Biochemist: How does a small protein grip a surface where clustered arginines and scattered carboxylates lie beside a greasy helical patch? That is the problem posed by this site on UreE, a bacterial urease accessory protein.

The target sequence is: MLRATTILPAGSWTIDAARDTVTLTFDDRFRRRKAYTAEAGLAFLLDLPEATVLRDGDALRLDDGSLVAVRAAPEPLIEVTAGEAIGLARLAWHLGNRHLPAEIDGARILIRHDHVIEIMLRGLGAGVREVMAPFNPEGGAYGEHNRAASHPHAHHHDDHEHPHDHGDGHTHHH

The starting minibinder, 76 residues long, is: MRRGRGRLVLYMRRVRLRVDADDDDTLDAAAKRRAEEIMDEIRREYGERLVAVFFKSYPEAPNVAIINVYYIVEED

Computed backbone of the complex, before any changes:
């Protein structure tokens, strides 16, 4: 099976050069090591040192030098807009504080569809509408701020401790 | 027995799971099992106040998954 270990960012490669295409939802575009079957039947293994977002318009370079184009598949999302009771910036802060992937576009926020989150947001006074669209969440929402590139192999300590040494279930003893 | 309807609040519990796994499918399966345990703990802790619980996980490194367990609680 051919292996993909290099991502060419959108705009850095010639679209006509792609041998095949993968069209994927966001969950299948945030991966480290996974096998795919492209649209024309090419099977390959994505094999990265860490989970990386494959963005719409990226290419994957395979071991034989050929390229596979990446496309973001439309998927169920919620479009969140400001309401009279709550502004968009505060909505974005609430969602970002929980590491919920969100795409932000000046006038709206997109998140993956979840019926209970939709109800919660309406309860906060947000406008909420279901849409089918490609999902391109903000880079920091899924670990990019983790600076994994600066420590690819460094400091994997044997005694890696959790933030709180004795937390069992984090329910704070009892 | 509650009369008034409380507001919905979204919480998240983040767990880092280390497992001897080399691919995302094996790691995802382990993360799902751990997430299910955590969700059961949350169900027991909050009882009838719990409106929803679900998780998302992703592979961080060859044998490490990040698990975010989201839960929505009705609070006064």
């Amino acid at each position: 099976m051919l292996r993909a270990t290099t991502i060419l960012p959108a705009g850095s490669w010639t679209i006509d050069a792609a041998r095949d295409t993968v069209t994927l939802t966001f969950d299948d575009r945030f991966r480290r090591r996974k096998a795919y079957t492209a649209e024309a039947g090419l099977a390959f293994l994505l094999d990265l040192p860490e989970a990386t977002v494959l963005r719409d318009g990226d290419a994957l370079r395979l071991d034989d030098g050929s390229l596979v184009a990446v496309r973001a598949a439309p998927e169920p999302l919620i479009e969140v807009t400001a309401g009279e009771a709550i502004g968009l910036a505060r909505l974005a802060w609430h969602l970002g504080n929980r590491h919920l992937p969100a795409e932000i576009d000046g006038a709206r926020i997109l998140i993956r569809h979840d019926h209970v989150i939709e109800i919660m947001l309406r309860g906060l006074g947000a406008g909420v509408r279901e849409v089918m669209a490609p999902f391109n969440p903000e880079g920091g929402a899924y670990g990019e701020h983790n600076r994994a590139a600066s420590h690819p192999h460094a400091h994997h300590h044997d005694d890696h401790e959790h933030p709180h040494d004795h937390g069992d279930g984090h329910t704070h003893h009892h | 027995m509650r009369r008034g309807r409380g507001r919905l609040v979204l919480y998240m519990r983040r767990v880092r799971l280390r497992v001897d796994a080399d691919d995302d499918d094996t790691l995802d399966a382990a993360a799902k099992r751990r997430a299910e345990e955590i969700m059961d703990e949350i169900r027991r802790e909050y009882g009838e106040r719990l409106v929803a619980v679900f998780f998302k996980s992703y592979p961080e490194a060859p044998n490490v998954a990040i698990i975010n367990v989201y839960y929505i609680v009705e609070e006064d």

Structural biologist: Every structure and outcome here is computed, and none is measured. Each design makes one or two swaps in the binder and is compared with the parent sequence, meaning the best so far.

Biochemist: Met12, on the binder's first strand, rests against target Arg98 and His99. Pro59, on the second, grazes target Phe30, Arg31, Arg32 and Ala51. True or false: p.Met12Asp with p.Pro59Lys changes binding very little.

Structural biologist: False; predicted binding deteriorates sharply. No reliable pose emerges, so the new contacts are unknown. Aspartate may sacrifice nonpolar packing, and lysine may be repelled by the target's arginines, but neither can be blamed alone.

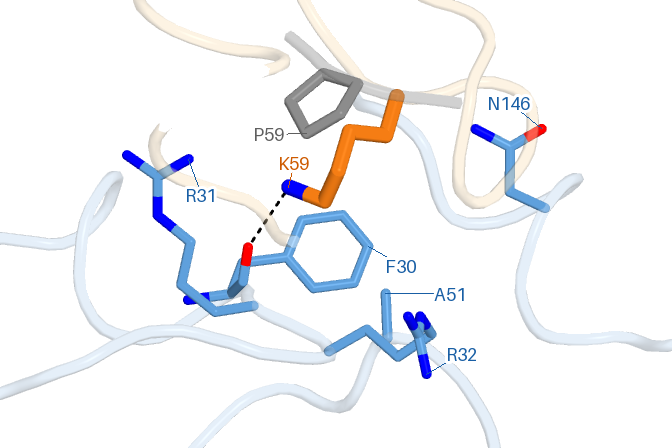
The p.Pro59Lys swap near target Phe30, Arg31, Arg32 and Ala51, with the old side chain gray, the new one orange and target residues blue. Only one of the repeated predictions is pictured each time, with dashes for its possible hydrogen bonds; the text goes by what most predictions agree on, which may be fewer bonds.

Biochemist: Second-strand Lys56 forms a salt bridge with target Asp27, close to the target's positive Arg112, while loop residue Pro62 leans on target Arg32. Does p.Lys56Arg with p.Pro62Ala reduce the binder's hold?

Structural biologist: No, the predicted hold becomes firmer, and this is now the parent sequence. Arg56 trades the salt bridge for packing against target Arg112 and a hydrogen bond to the target's His113 backbone. Ala62 only brushes target Arg32. The pose shifts, bringing binder Arg14 against target His99. Arginine's broad guanidinium group may explain the gain, though the swaps are not separated.

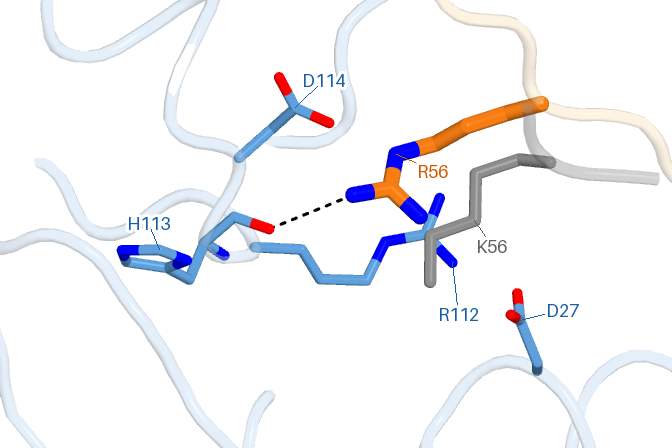
The p.Lys56Arg swap with target Asp27, Arg112, His113 and Asp114.

Biochemist: The binder's own Arg33, in its helix, has no steady target contact. Does p.Arg33Tyr leave binding unchanged?

Structural biologist: No, modelled binding goes down. Tyrosine finds no lasting partner either, but the binder moves and its Arg14 leaves target His99, suggesting an indirect effect.

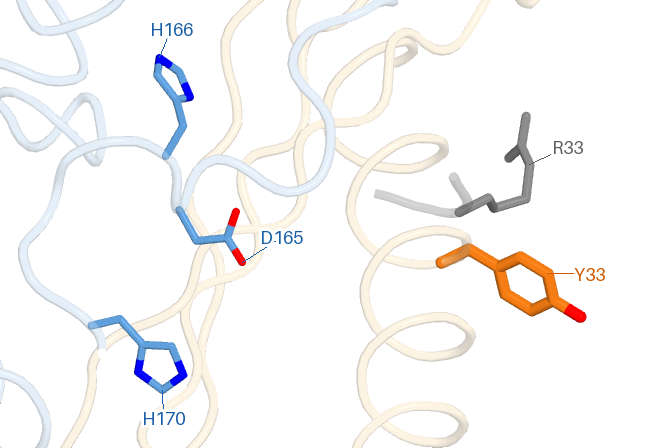
The p.Arg33Tyr swap with target Asp165, His166 and His170.

Biochemist: Binder Ala21, in a loop, also lacks a steady contact. Can I order p.Ala21Asp with p.Arg33Leu without worrying about losing binding?

Structural biologist: No, binding is expected to drop. Neither new residue engages the target. Binder Tyr58 switches its hydrogen bond from target Tyr142 to Arg112, and binder Glu60 loses a backbone bond to target Ala51. Both designs lacking binder Arg33 suffer, so it may support the fold, although Asp21 could contribute here.

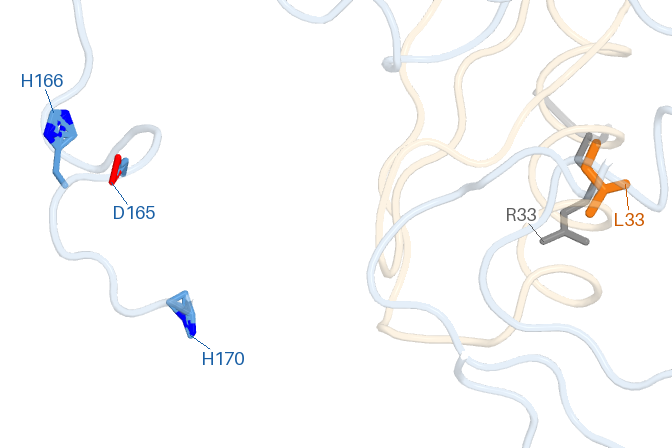
The p.Arg33Leu swap with target Asp165, His166 and His170.

Biochemist: In the binder's helix, Asp25 pairs with target Lys34, while Ala30 has no stable partner. Would the design with p.Asp25Glu and p.Ala30Val bind less well than the parent sequence?

Structural biologist: Yes, less well in the prediction. Neither replacement holds a target contact, and a new salt bridge from binder Arg56 to target Asp114 apparently cannot compensate. Glutamate keeps the charge, but its extra methylene may misplace it. Valine, a poorer helix former, could also cost something.

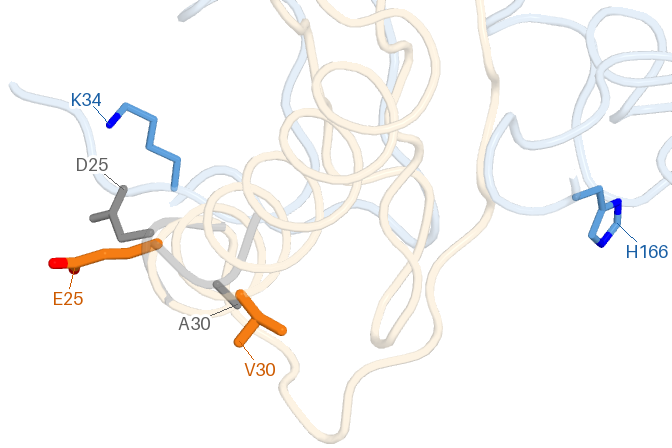
The p.Asp25Glu and p.Ala30Val swaps with target Lys34 and His166.

Biochemist: First-strand Arg18 forms a salt bridge with target Glu161. Loop residue Asp22 forms one with target Arg33, plus backbone hydrogen bonds to target Arg32 and Arg33. True or false: p.Arg18Ala with p.Asp22Glu makes little difference.

Structural biologist: True, as computed, so the parent sequence stays. Ala18 loses contact, and Glu22 keeps only the backbone bond to target Arg33. Both salt bridges may be worth little, perhaps because water competes for the charges.

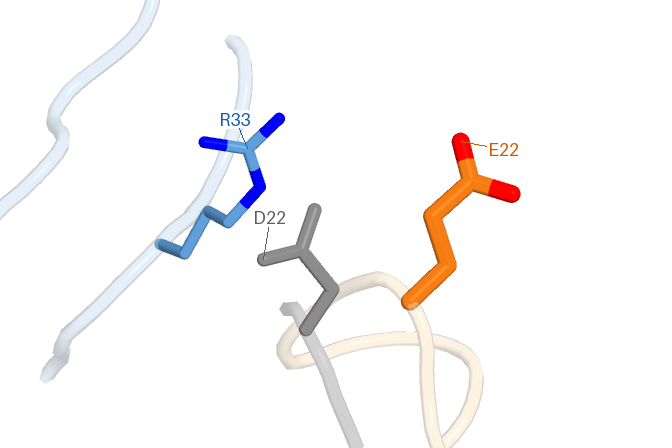
The p.Asp22Glu swap beside target Arg33.

Biochemist: First-strand Leu10 lies against target Arg98 and Met120, with a backbone bond to that arginine. Second-strand Glu60 bonds backbone to backbone with target Ala51. Does p.Leu10Met with p.Glu60Ala loosen the hold?

Structural biologist: No, the modelled hold is about the same, and neither swap is kept. Both backbone bonds survive, and Met10 also reaches target Ile117. Methionine probably supplies similar nonpolar bulk, while a backbone bond needs no glutamate side chain.

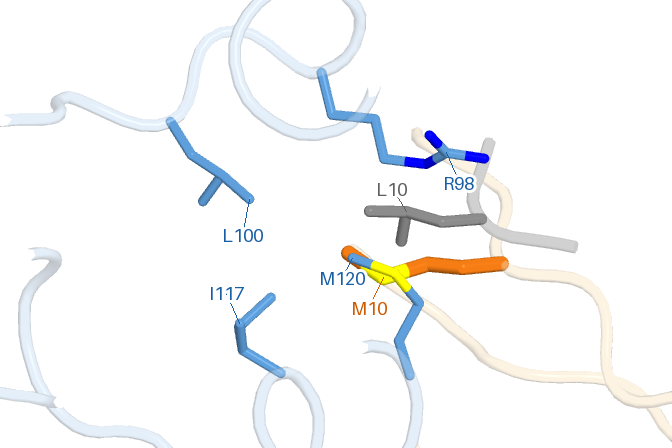
The p.Leu10Met swap among target Arg98, Leu100, Ile117 and Met120.

Biochemist: First-strand Arg16 skims target Asp159, His160 and Glu161. Does p.Arg16Lys leave binding unchanged?

Structural biologist: Yes, essentially unchanged in the prediction, so arginine stays. Lysine retains the charge without a steady contact, and binder Tyr58 loses its bond to the target's Tyr142 backbone. Neither interaction seems important.

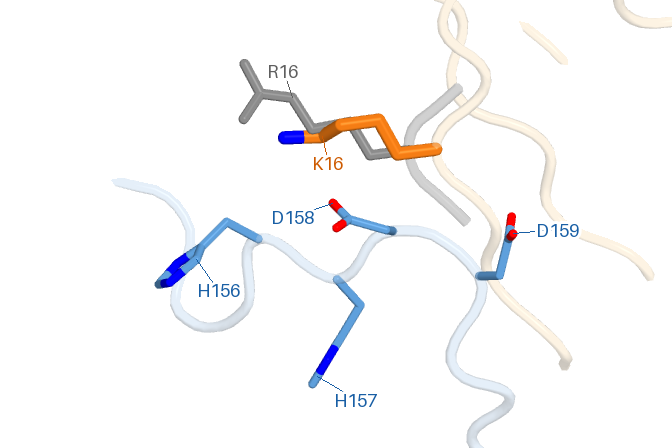
The p.Arg16Lys swap with target His156, His157, Asp158 and Asp159.

Biochemist: Besides that bond, second-strand Tyr58 touches target Phe30. Glu36, in the binder's helix, has no regular partner. Can I order p.Glu36Asp with p.Tyr58Glu without risking binding?

Structural biologist: Yes, binding is predicted to improve, and both swaps enter the parent sequence. Glu58 still meets target Phe30 but gives up the hydrogen bond, Asp36 remains unengaged, and binder Pro59 settles against target Ala51. An added negative charge plausibly suits this arginine-rich region, but neither swap is isolated.

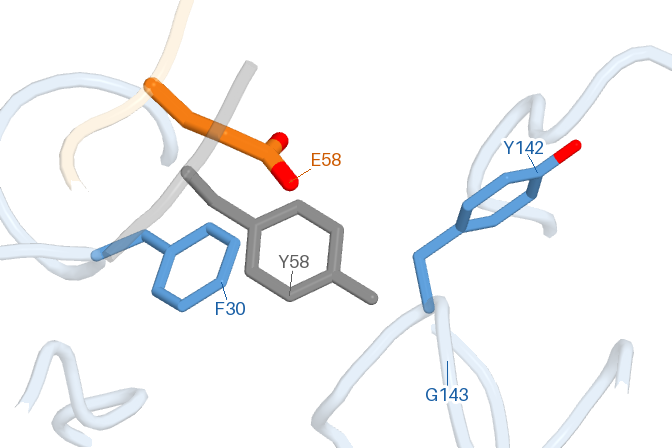
The p.Tyr58Glu swap with target Phe30, Tyr142 and Gly143.

Biochemist: Binder Arg56 presses against target Arg112, despite their like charges, and bonds to the target's His113 backbone. Would p.Arg56Gln bind less well than the parent sequence?

Structural biologist: Yes, computed binding is weaker. Gln56 hydrogen-bonds to target Arg112 but loses the old packing and backbone bond, and several contacts with target Val116, Ile117 and Ile119 lapse as the pose shifts. Arginine's reach and shape seem to outweigh any repulsion.

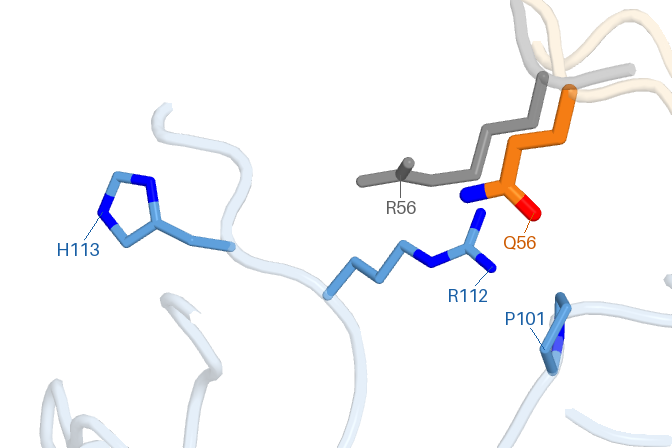
The p.Arg56Gln swap with target Pro101, Arg112 and His113.

Biochemist: Second-strand Phe54 sits against target Asp114, Val116 and Ile117. True or false: p.Phe54Ser changes binding very little.

Structural biologist: False; predicted binding improves greatly, giving a new parent sequence. Ser54 hydrogen-bonds to target Asp114 and still touches target Val116, which binder Tyr70 now reaches too. A small hydroxyl probably suits the carboxylate better than a bulky nonpolar ring does. The gain comes even though binder Leu10 and Asp22 each lose a backbone bond, and Asp22 its salt bridge.

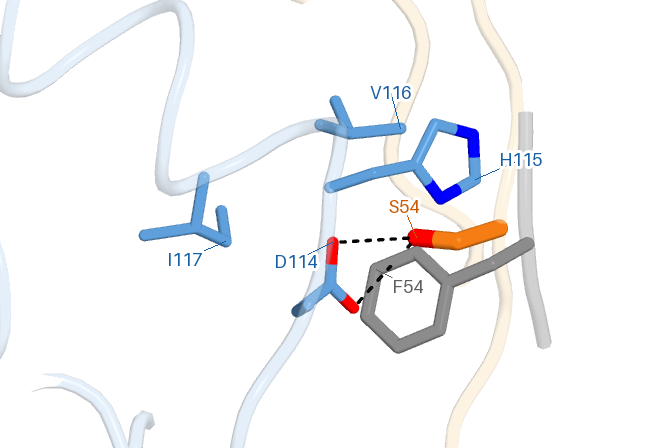
The p.Phe54Ser swap with target Asp114, His115, Val116 and Ile117.

Biochemist: Binder Ala62 now rests on target Arg32. Does p.Ala62Lys weaken the hold?

Structural biologist: No, the expected hold is unaffected, and alanine stays. Lysine touches the same arginine, perhaps with its hydrocarbon stem while its charge points toward water.

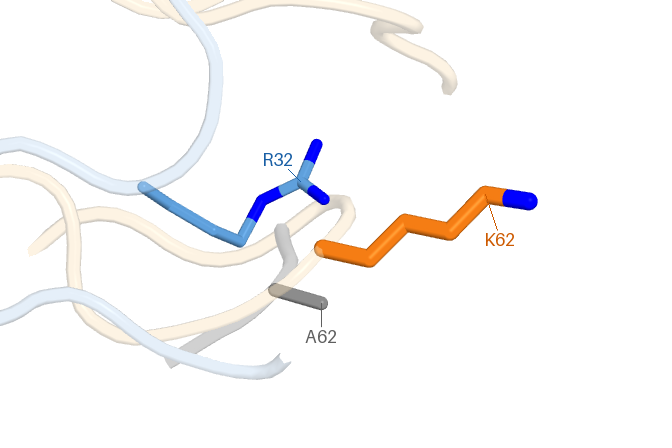
The p.Ala62Lys swap beside target Arg32.

Biochemist: Ile66, on the binder's third strand, makes no persistent target contact. Does p.Ile66Leu leave binding as it is?

Structural biologist: Yes, by prediction, and the swap is not carried forward. Leucine makes none either, so exchanging these isomers probably matters little to the interface.

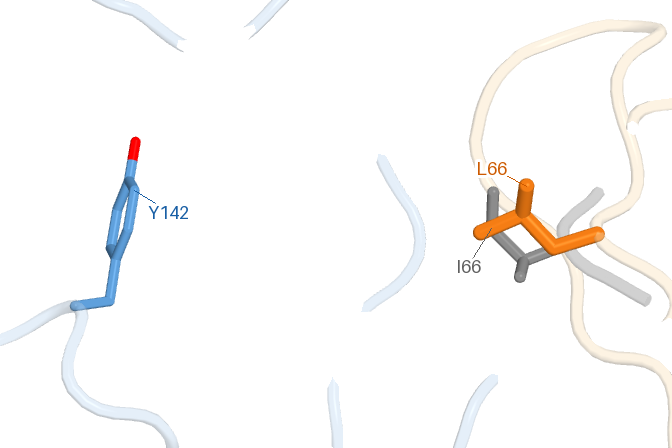
The p.Ile66Leu swap with target Tyr142.

Biochemist: In the current parent sequence, Glu60 has no steady target partner. Can I order p.Glu60Tyr without losing binding?

Structural biologist: Yes, binding is expected to hold steady, with no gain to keep. Tyrosine only grazes target Ala51, Ala154 and His157, probably burying too little surface to help.

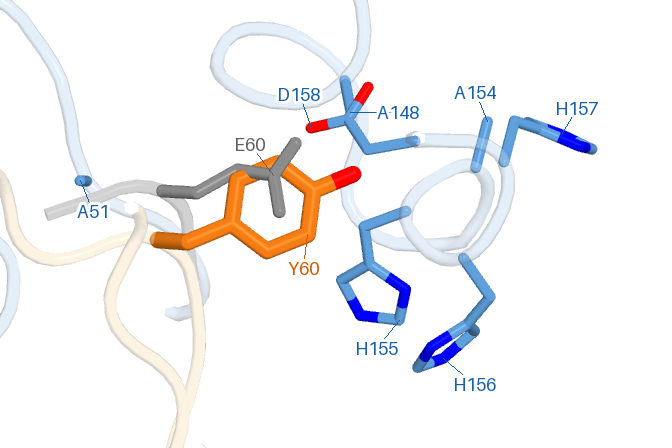
The p.Glu60Tyr swap with target residues including Ala51, Ala154 and His157.

Biochemist: Replacing that same unengaged glutamate, would p.Glu60Thr bind less well?

Structural biologist: No, about as well in the model, so glutamate remains. Thr60 makes a backbone-to-backbone bond with target Ala51. Since designs with alanine, tyrosine and threonine all fare like their parents, this side chain appears to matter little.

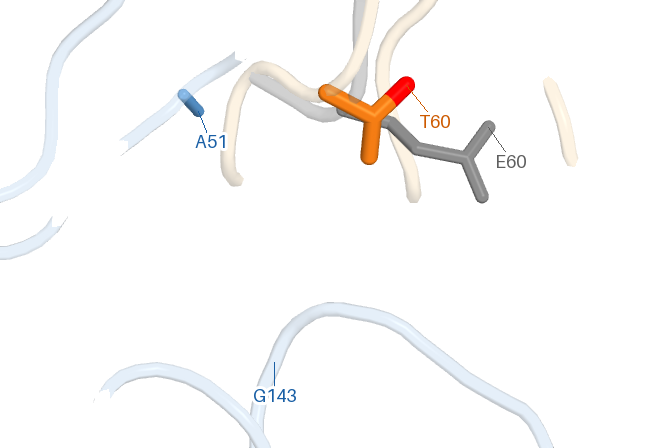
The p.Glu60Thr swap near target Ala51 and Gly143, with the old binder laid onto the new pose.

Biochemist: First-strand Leu8 just brushes target Ile119. True or false: p.Leu8Met hardly changes binding.

Structural biologist: True, as predicted, and leucine is retained. Methionine has no lasting contact, suggesting that the original touch contributes little.

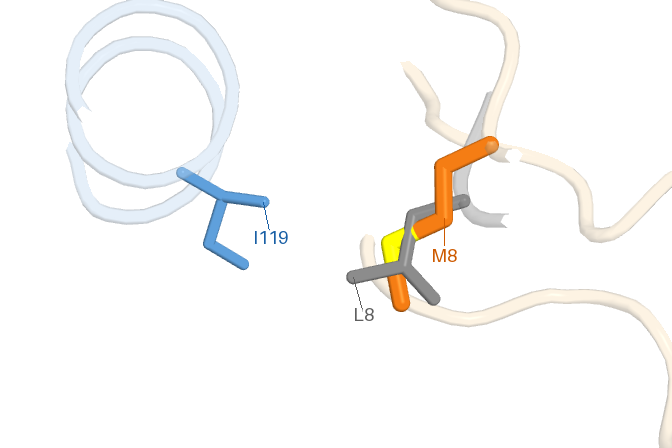
The p.Leu8Met swap with target Ile119.

Biochemist: Asp28, in the binder's helix, forms a salt bridge with target Arg31. Second-strand Ala52 lightly touches target His115, Val116 and Ile119. Does p.Asp28Glu with p.Ala52Phe reduce the hold?

Structural biologist: Yes, the predicted hold is much reduced. Glu28 keeps the salt bridge, and Phe52 presses on target His115 and Ile119, but binder Ser54 leaves target Val116. The ring may wedge the strand away from the target's helix, though the longer acid could share the blame.

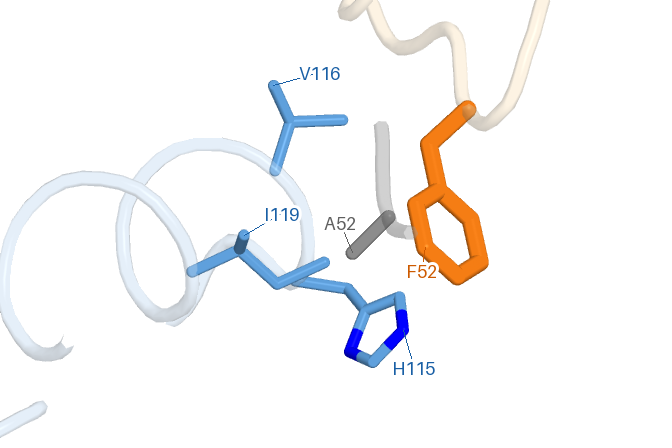
The p.Ala52Phe swap with target His115, Val116 and Ile119.

Biochemist: Which design comes out best overall?

Structural biologist: The one carrying p.Glu36Asp, p.Phe54Ser, p.Lys56Arg, p.Tyr58Glu and p.Pro62Ala. Its interface is confidently modelled, and its predicted binding is far better than the starting design's.

Its sequence is: MRRGRGRLVLYMRRVRLRVDADDDDTLDAAAKRRADEIMDEIRREYGERLVAVSFRSEPEAANVAIINVYYIVEED

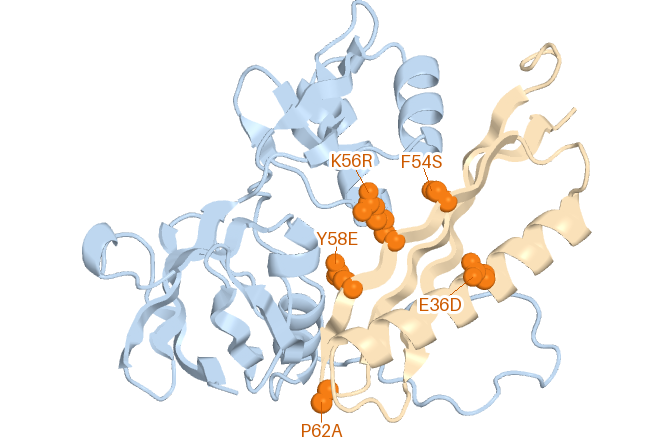
The whole final complex, with the target pale blue, the binder pale orange and side chains that differ from the start as orange spheres.

Biochemist: So what does this target want from a binder?

Structural biologist: The predictions favor acids facing the target's basic stretch from Arg31 to Lys34. Binder Asp24 bonds to the backbone there, while Asp25 and Asp28 pair with target Lys34 and Arg31, respectively. They also favor nonpolar packing nearby: binder Leu10, Met12, Tyr70 and Ile72 together cover target Arg98 to Leu100 and the helical patch of Val116, Ile117, Ile119 and Met120. For binder positions 24, 70 and 72, that rests on modelled contacts alone.

On the binder's second strand, the clearest preference is small, polar serine at 54, facing target Asp114. Arginine is favored at 56, where it meets target Arg112 and His113 and, in the final complex, Asp27. Glutamate at 58 looks useful, though it arrives with another swap. Positions 60 and 62 tolerate variety.

The predictions argue against glutamine at 56 and against replacing the binder's Arg33, even though it has no steady target contact. With less certainty, because these swaps come in pairs, they also discourage an acid at 12, a positive charge at 59, a longer acid at 25 and a bulky ring at 52.